# Mutations in an antibody Fv modelled against a LuxR-related regulator

The binder covered a largely helical surface of a LuxR C-terminal-related transcriptional regulator from Mycolicibacterium, where charged side chains lay beside a loop with exposed hydrophobic residues. Every structure and binding outcome described here was predicted by computation, and none was measured.

Target: MTTTRNATSDGCSCGFRQGQHLTSTATARPHLTERQREVILAWLQYGTKERVAEELFVTASTVKTHLQRVRQSYTDAGRPASSKFALFIRAVQDGLIDIRDDEMLRRFFANHDDR

Starting Fv: VH: DVQLQESGPSLVKPSQTLSLTCSVTGDSITSDRWSWIRKFPGNRLEYMGFVNDDGKTYYNPSLKSRISITRDTSKNQYYLDLNSVTTEDTATYYCANLANGYWGQGTLVTVSA VL: DIVLTQSPATLSVTPGNSVSLSCRASQSVSIFLHWYQQKSHESPRLLIKYTSSRESGIPSRFSGSGSGTDFTLSINSVETEDFGMYFCQQSSGRDYTFGGGTKLEIK

Predicted starting complex, target first:
């Protein structure tokens, strides 16, 4: 995912040959702390905030606070992640998760079980 | 720029309490997990425990009756107390933030009569 | 608790050759396996997080792989600066543990 965004004043954003507008948006990465990265990975891996709290040995309120700050960081970067699924997509776009990793995906879907 | 520095005695007598301080600069100790780890003379590392973002603590079961980890957020310091030490507690003690890979320089504590 | 068994305990290698260090967990740790290097008289240095994510500033000759219970740290074309102790560490759940270490030494 590589794009070049040029700030031209010609009234036409001619970056659509490589999807530059969308790719430029996808390359704007929020500043996440390593703790926030750990919380995202745990949340997407374990499924519920309560399971994450158990695994990281914090309160569920602490997990909620971390996730709220992560979502705010994405919003500030112009790439909202207002739902768990939206955050999953952002994590894939940003390289935090490799969708070709069957073990990661299997755990994600197992912990988000549709009955 | 985050720095961790251990401080405390280098020699402790058997049956006494080993007390160490970790002073943290460049980050708040309320924002992450802050750990104590020790390295024995044979190069074996042992995770001792942590104080978390919200102040909850966890202790390695092998140490839980002897260990206490506390913090003072106003000083941005956290502490290790290990009670009833024996010569087998001789080790280099580290404070660490494992999520970021930050470690103090380590302090050798010898337990000897 | 989760026991991490590292093998071999000592690995002698001529600089320029490649090596693999093994870490086996007594139960699954998912992807939550990390690798550290510790040289004499230094603090541990984080190399790899989450099985395969190389930390900033770590040379590309270091790589990690595996999942669940079996993990490998690979060093392609070992350099003289790479000699020292290597530890795996798991963060699955609350009871973090370290492996016993592999000493990488010059042959």
């Amino acid at each position: 995912m590589t794009t070049t965004r040029n700030a031209t004043s010609d009234g036409c954003s001619c970056g659509f040959r490589q999807g530059q507008h969308l790719t430029s948006t996808a390359t704007a990465r929020p500043h996440l702390t390593e703790r926030q990265r750990e919380v995202i990975l745990a949340w997407l891996q374990y499924g519920t905030k309560e399971r994450v709290a158990e695994e990281l040995f914090v309160t569920a309120s602490t997990v909620k606070t971390h996730l709220q700050r992560v979502r705010q960081s994405y919003t500030d970067a112009g790439r909202p992640a207002s739902s768990k699924f939206a955050l999953f997509i952002r994590a894939v776009q940003d390289g935090l998760i490799d969708i070709r990793d069957d073990e990661m995906l299997r755990r994600f879907f197992a912990n988000h079980d549709d009955r | 720029d985050v720095q961790l520095q251990e401080s405390g005695p280098s020699l402790v007598k058997p049956s006494q309490t080993l007390s160490l301080t970790c002073s943290v600069t460049g980050d708040s100790i309320t924002s992450d997990r802050w750990s104590w780890i020790r390295k024995f003379p044979g190069n074996r590392l042992e995770y001792m425990g942590f104080v978390n973002d919200d102040g909850k603590t966890y202790y390695n079961p092998s140490l839980k009756s002897r260990i206490s980890i506390t913090r003072d957020t106003s000083k941005n310091q956290y502490y290790l107390d290990l009670n009833s030490v024996t010569t087998e507690d001789t080790a280099t003690y580290y404070c660490a933030n494992l999520a970021n890979g930050y470690w103090g320089q380590g302090t050798l504590v010898t337990v000897s009569a | 608790d989760i026991v991490l068994t590292q093998s071999p305990a000592t690995l002698s290698v001529t600089p320029g050759n490649s090596v693999s260090l093994s870490c086996r967990a007594s139960q699954s740790v998912s992807i939550f396996l990390h690798w550290y290097q510790q040289k004499s008289h230094e603090s541990p240095r984080l190399l790899i997080k989450y099985t395969s994510s190389r930390e900033s500033g770590i040379p590309s000759r270091f790589s990690g792989s595996g999942s669940g219970t079996d993990f490998t740290l690979s060093i392609n074309s070992v350099e003289t600066e790479d000699f020292g102790m290597y530890f795996c560490q798991q963060s699955s759940g609350r009871d973090y543990t370290f492996g016993g270490g592999t000493k990488l030494e010059i042959k």

Numbering is sequential along each chain. Binder residues are marked heavy or light, and unmarked residues belong to the target. Each mutant was built on and compared with the working design, the best one up to that point.

## Heavy S31D/D54N/T57Y and light S30P

Heavy Asp54 lay against Val58 and hydrogen-bonded to Thr62 and the Thr59 backbone. Heavy Ser31 grazed Arg35, heavy Thr57 grazed Phe57, and light Ser30 contacted Arg107.

The mutant was dropped, with far weaker predicted binding. It could not be placed reliably. Removing the heavy Asp54 charge may have weakened its hydrogen bonds, but the mutations could not be judged separately.

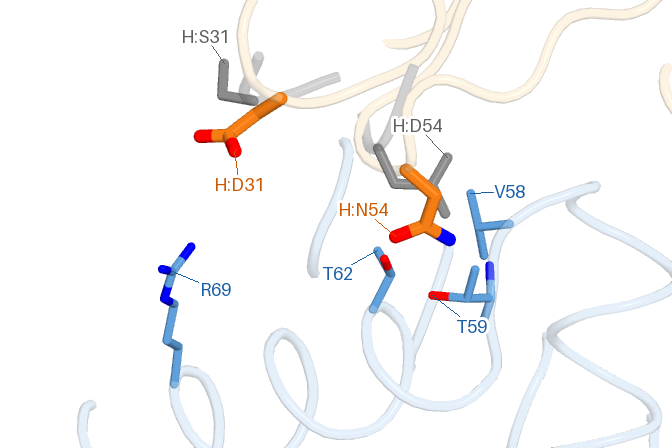
Heavy D54N/S31D overlaid on the starting pose near Val58, Thr59 and Thr62, with old side chains gray, new ones orange and target residues blue. Each close-up shows one of several predicted models, with close polar atoms joined by dashes; some don't hold up in repeat predictions, and the text doesn't count them.

## Heavy F50Y/N100Q and light F32L/K49R

Heavy Phe50 rested on Phe57, and light Phe32 on Gln45 and Tyr46. Glu34 touched heavy Asn100 and formed a salt bridge with light Lys49.

These mutations likely made a far poorer binder. No dependable pose emerged, so even fairly conservative substitutions seemed poorly tolerated in combination.

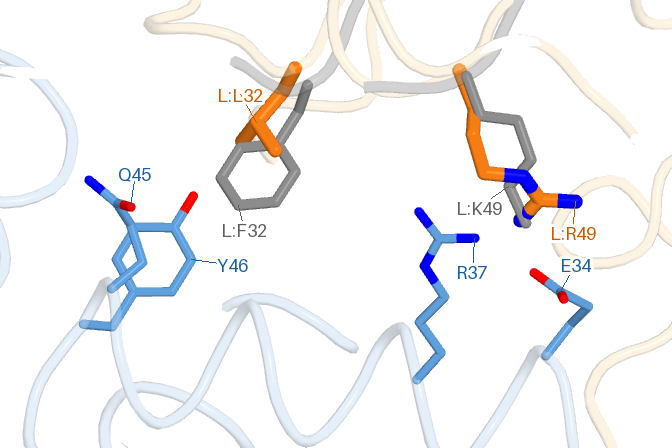
Light F32L/K49R overlaid on the starting pose near Glu34, Gln45 and Tyr46.

## Heavy R33Y/A99G and light R54S/R94G

Heavy Arg33 hydrogen-bonded to the Leu56 backbone, close to the like-charged Arg35. Heavy Ala99 skimmed Glu34 and Glu38, light Arg94 lay on Phe57, and light Arg54 had no consistent contact.

The set seemed to hurt predicted binding severely, and the pose was uncertain. Stripping positive charge may have been unsuitable for this glutamate-rich surface.

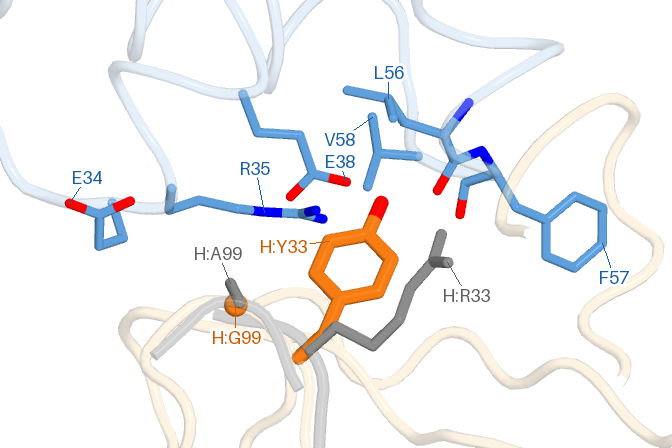
Heavy R33Y/A99G overlaid on the starting pose near Glu34, Arg35, Glu38 and Leu56.

## Heavy K56R

Heavy Lys56 lay against Phe57 and Val58 in the target loop.

The mutant was predicted to engage the target about as tightly as the working design, and was not retained. Arginine still touched Phe57, although both it and heavy Asp54 lost Val58. One long, flexible cation apparently substituted for another.

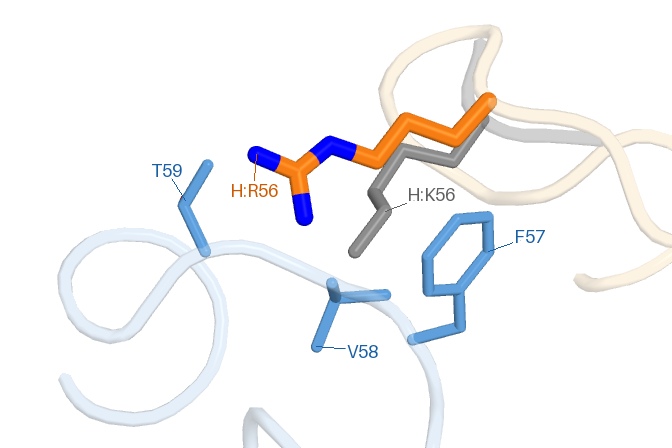
Heavy K56R beside Phe57, Val58 and Thr59, with the old binder overlaid on the new pose.

## Heavy N52Y/D54E and light F32K/R94N

Heavy Asn52 hydrogen-bonded to Arg35 and the Leu56 and Phe57 backbones, and touched Val58. Heavy Asp54 held Thr59 and Thr62, light Phe32 met Gln45 and Tyr46, and light Arg94 met Phe57.

Interaction was predicted to be strongly disfavoured, and no reliable complex resulted. Enlarging the short polar heavy-chain residues may have disrupted their hydrogen bonds, though the light-chain mutations could equally have contributed.

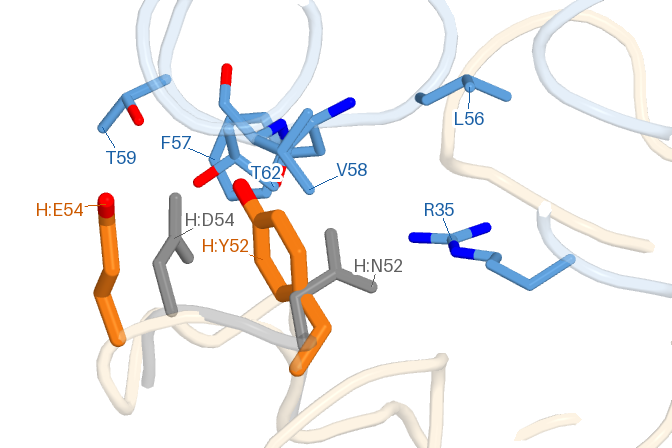
Heavy N52Y/D54E overlaid on the starting pose near Arg35, Leu56, Phe57 and Thr62.

## Light G93K

Light Gly93, in CDR-L3, hydrogen-bonded to Glu55 through its backbone.

This mutant was dropped because its predicted binding was weaker. Its placement was uncertain. Although lysine complemented the nearby acidic residues, this version of the loop may have needed glycine's flexibility.

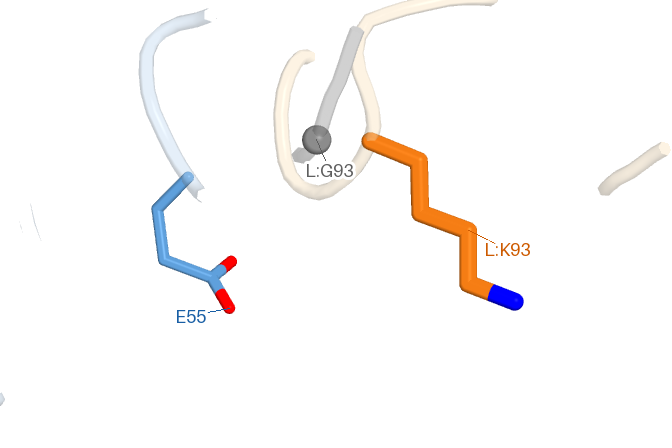
Light G93K beside Glu55.

## Light R94L

Light Arg94 leaned on the ring of Phe57.

Leucine here likely gave a far poorer binder, without a trustworthy pose. Hydrophobicity alone evidently did not replace what arginine supplied in this loop.

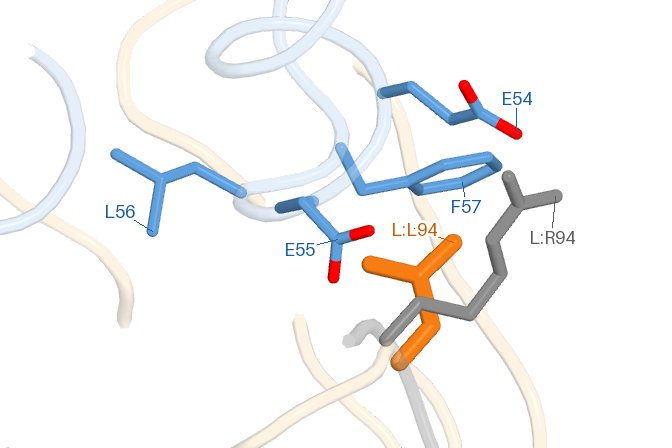
Light R94L overlaid on the starting pose near Glu55 and Phe57.

## Light R94S

The same Phe57-contacting arginine was replaced with a small polar residue.

Serine seemed to hurt predicted binding, though less than leucine, and the pose was again unresolved. With the rest of the loop unchanged, arginine's reach or charge may have mattered.

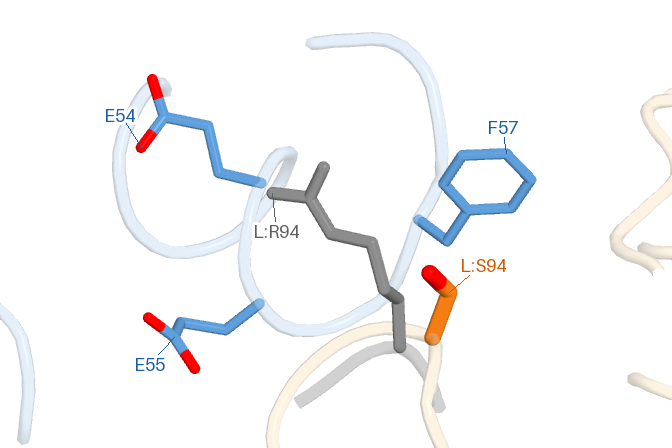
Light R94S near Glu54, Glu55 and Phe57.

## Heavy N100R

Heavy Asn100, in CDR-H3, sat against Glu34.

The mutant was predicted to engage the target far less tightly, and had no convincing placement. Arginine offered a complementary charge but may have been too large, particularly with light Lys49 already paired to Glu34.

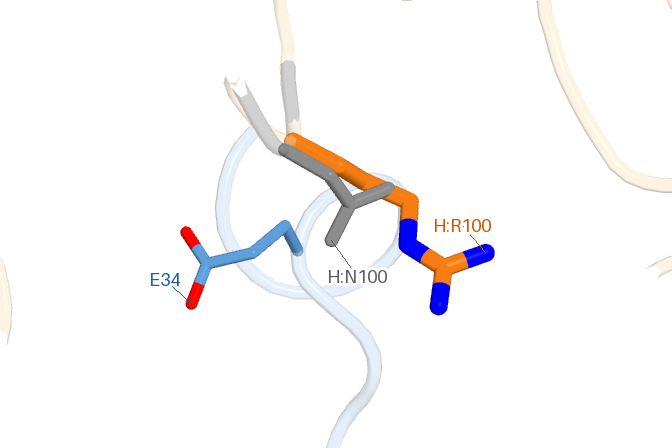
Heavy N100R overlaid on the starting pose beside Glu34.

## Heavy K56Y

Heavy Lys56, which contacted Phe57 and Val58, was exchanged for an aromatic residue.

Interaction was predicted to be strongly disfavoured, with no settled pose. Since arginine had been tolerated, the position seemed to prefer flexibility or positive charge to a rigid ring.

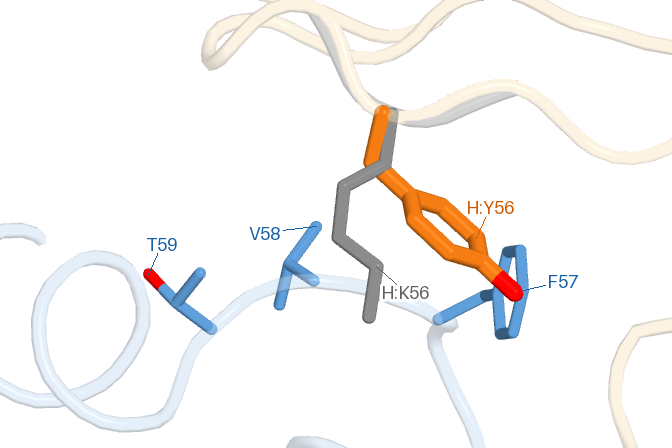
Heavy K56Y overlaid on the starting pose near Phe57, Val58 and Thr59.

## Heavy D54W/K56W and light S92H/G93R

Heavy Asp54 and heavy Lys56 together covered the stretch from Phe57 to Thr62. Light Ser92 brushed Tyr46 and Glu55, and the light Gly93 backbone bonded to Glu55.

The mutant was dropped, with far weaker predicted binding and no credible pose. The tryptophans may have crowded the target loop, but their effect was not isolated.

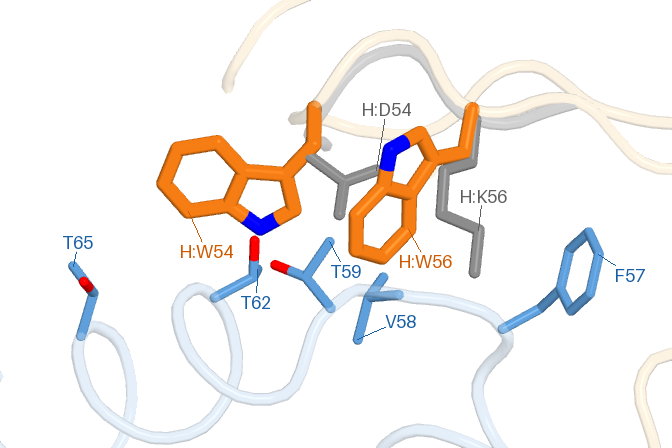
Heavy D54W/K56W overlaid on the starting pose near Phe57, Val58, Thr59 and Thr62.

## Heavy D53E/A99I and light G93K/R94G

Heavy Asp53 formed a salt bridge with Arg35, touched Thr62 and hydrogen-bonded to His66. Heavy Ala99 only skimmed Glu34 and Glu38. Light Gly93 bonded to Glu55, and light Arg94 lay on Phe57.

This combination likely made a better binder and became the working design. Heavy Glu53 preserved the aspartate's contacts, while heavy Ile99 packed against Glu34 and Glu38. Light Lys93 lay along Glu55 with a hydrogen bond between their backbones, and light Gly94 only grazed Glu55 and Phe57.

Heavy Asp32 no longer sat close to the like-charged Glu38, but light Tyr96 lost its hydrogen bond to Glu38 and light Phe32 left Gln45. Light G93K had been unfavourable alone, so its effect appeared to depend on context. The neighbouring glycine may have restored loop flexibility, although no single mutation could be credited.

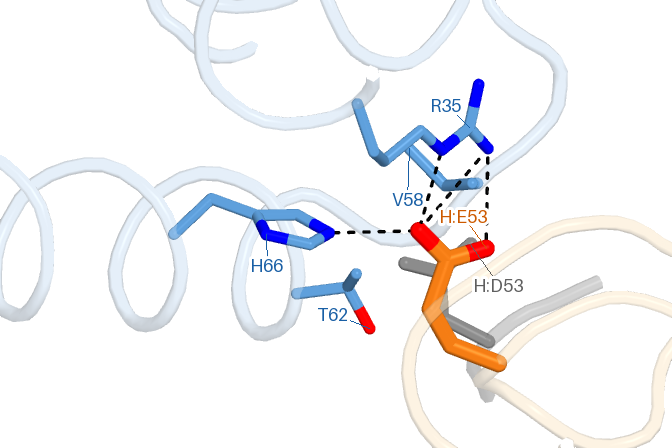
Heavy D53E among Arg35, Val58, Thr62 and His66.

## Heavy K56R in the new background

In the updated working design, heavy Lys56 touched only Phe57.

The mutation seemed neutral for predicted binding and was not carried forward. Arginine kept Phe57, reached Val58 and hydrogen-bonded to its backbone. The added contacts brought no evident benefit, again suggesting that either cation sufficed.

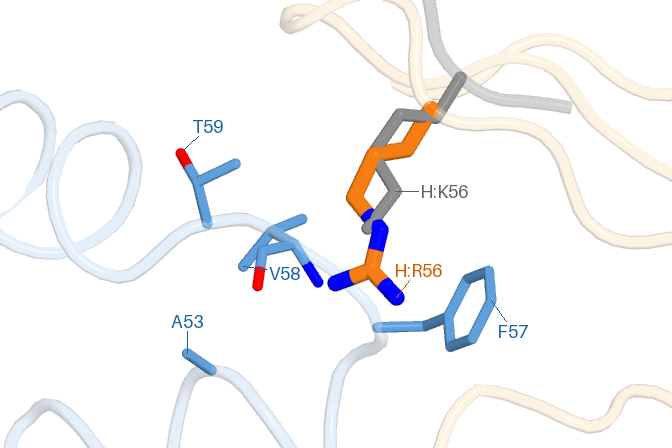
Heavy K56R near Phe57, Val58 and Thr59.

## Light L33F

Light Leu33, in CDR-L1, made no consistent contact with the target.

The mutant was predicted to engage the target far more tightly and became the working design. The new phenylalanine also stayed off the target, but adjacent light Phe32 gained packing against Glu38, Leu41 and Ala42. Heavy Asp32 lost its salt bridge to Arg35. The benefit was probably indirect, with the larger residue repositioning the loop against the target helix.

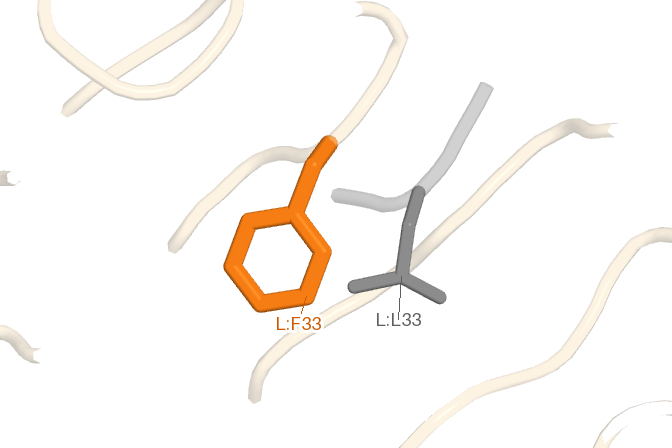
Light L33F, with no target residue close enough to be drawn.

## Heavy Y58A

Heavy Tyr58, in CDR-H2, rested against Phe57.

Interaction was predicted to be favoured, and the mutant became the working design. Alanine still contacted Phe57. Heavy Asp32 regained its Arg35 salt bridge, heavy Asp54 packed against Thr59, and light Ser30 hydrogen-bonded to Glu55. Heavy Arg33 and heavy Asn52 lost their bonds to the Leu56 backbone, and the latter also released Arg35. Removing the ring may have let the interface settle into a better fit.

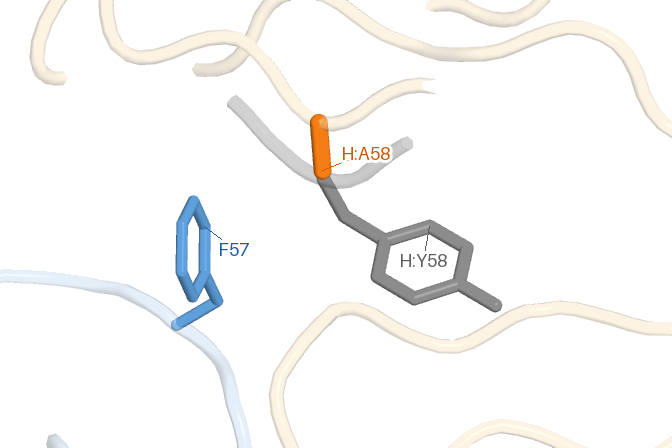
Heavy Y58A beside Phe57.

## Light S53Q

Light Ser53 had initially hydrogen-bonded to Arg37 but now lacked a persistent contact.

The mutant brought neither gain nor loss in predicted binding and was set aside. Glutamine hydrogen-bonded to the Leu96 backbone, and heavy Ile99 gained contact with Arg35. The new bond may have barely repaid the cost of ordering a longer side chain.

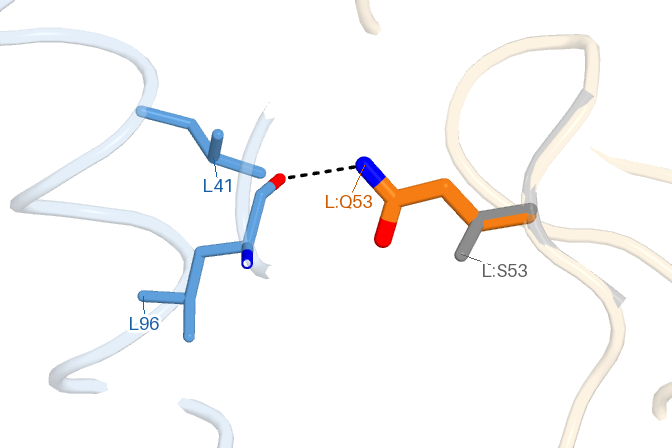
Light S53Q near Leu41 and Leu96.

## Heavy R33Y/I99L and light I31F/S92Y

Heavy Arg33 now formed a salt bridge with Glu38 and lay against Arg35, and heavy Ile99 touched Glu34. Light Ile31 packed against Leu41, Gln45 and Arg107, and light Ser92 hydrogen-bonded to Glu55.

These mutations likely gave a far poorer binder and were discarded. Heavy Tyr33 kept Arg35 but lost the salt bridge, light Phe31 lost Leu41, and light Tyr92 scarcely reached Glu55. Light Ser30 also released Glu55, and light Phe32 left Glu38 and Ala42. Together these losses probably outweighed the wider contact of heavy Leu99 with Glu34, Arg35 and Glu38, and a new hydrogen bond from light Tyr50 to Glu38.

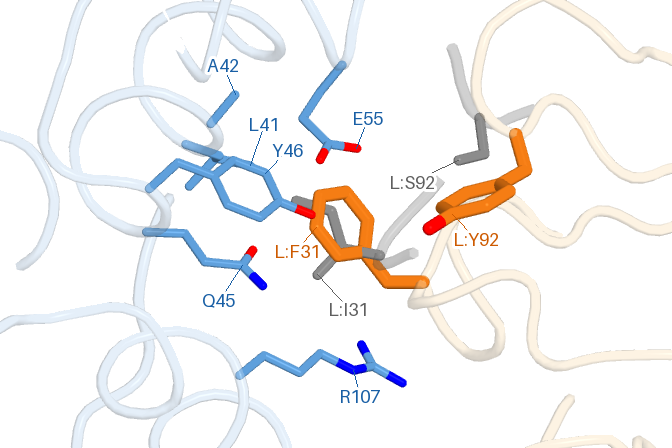
Light I31F/S92Y near Leu41, Gln45, Glu55 and Arg107.

## The resulting design

The best design carried heavy D53E/Y58A/A99I and light L33F/G93K/R94G. It had a confidently modelled interface and was predicted to bind far better than the starting Fv.

Final Fv: VH: DVQLQESGPSLVKPSQTLSLTCSVTGDSITSDRWSWIRKFPGNRLEYMGFVNEDGKTAYNPSLKSRISITRDTSKNQYYLDLNSVTTEDTATYYCANLINGYWGQGTLVTVSA VL: DIVLTQSPATLSVTPGNSVSLSCRASQSVSIFFHWYQQKSHESPRLLIKYTSSRESGIPSRFSGSGSGTDFTLSINSVETEDFGMYFCQQSSKGDYTFGGGTKLEIK

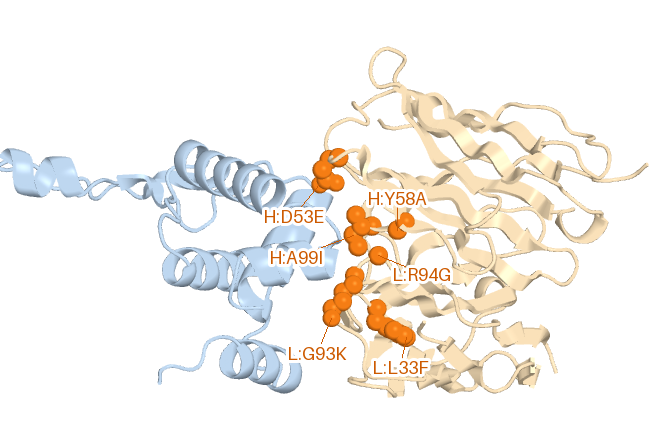
The final complex, with the target pale blue, the binder pale orange and side chains that differ from the start shown as orange spheres.

## What the predictions favoured

The predictions favoured complementary charges across the helices. Acidic heavy Asp32 and heavy Glu53 paired with Arg35, while basic heavy Arg33, light Lys49 and light Lys93 paired with Glu38, Glu34 and Glu54, respectively. Short polar residues supplied hydrogen bonds: heavy Asn52 to the Phe57 backbone, heavy Asp54 to Thr59 and Thr62, and light Ser30 and light Ser92 to Glu55. Many of these roles were inferred from contacts rather than isolated mutations.

Hydrophobic packing came from light Ile31, light Phe32 and light Tyr50 around Leu41 and Ala42, apparently supported by light Phe33, and from heavy Ile99 against Glu34. Around Phe57, the models favoured heavy Phe50 with a small residue at heavy 58 and lysine or arginine at heavy 56.

The predictions argued against tyrosine at heavy 56, arginine at heavy 100, and combinations that placed bulky rings at the short polar positions. In the starting CDR-L3, they also disfavoured changing light Gly93 or light Arg94 alone. Lysine at light 93 was favoured only together with light Gly94 and the accompanying heavy-chain mutations.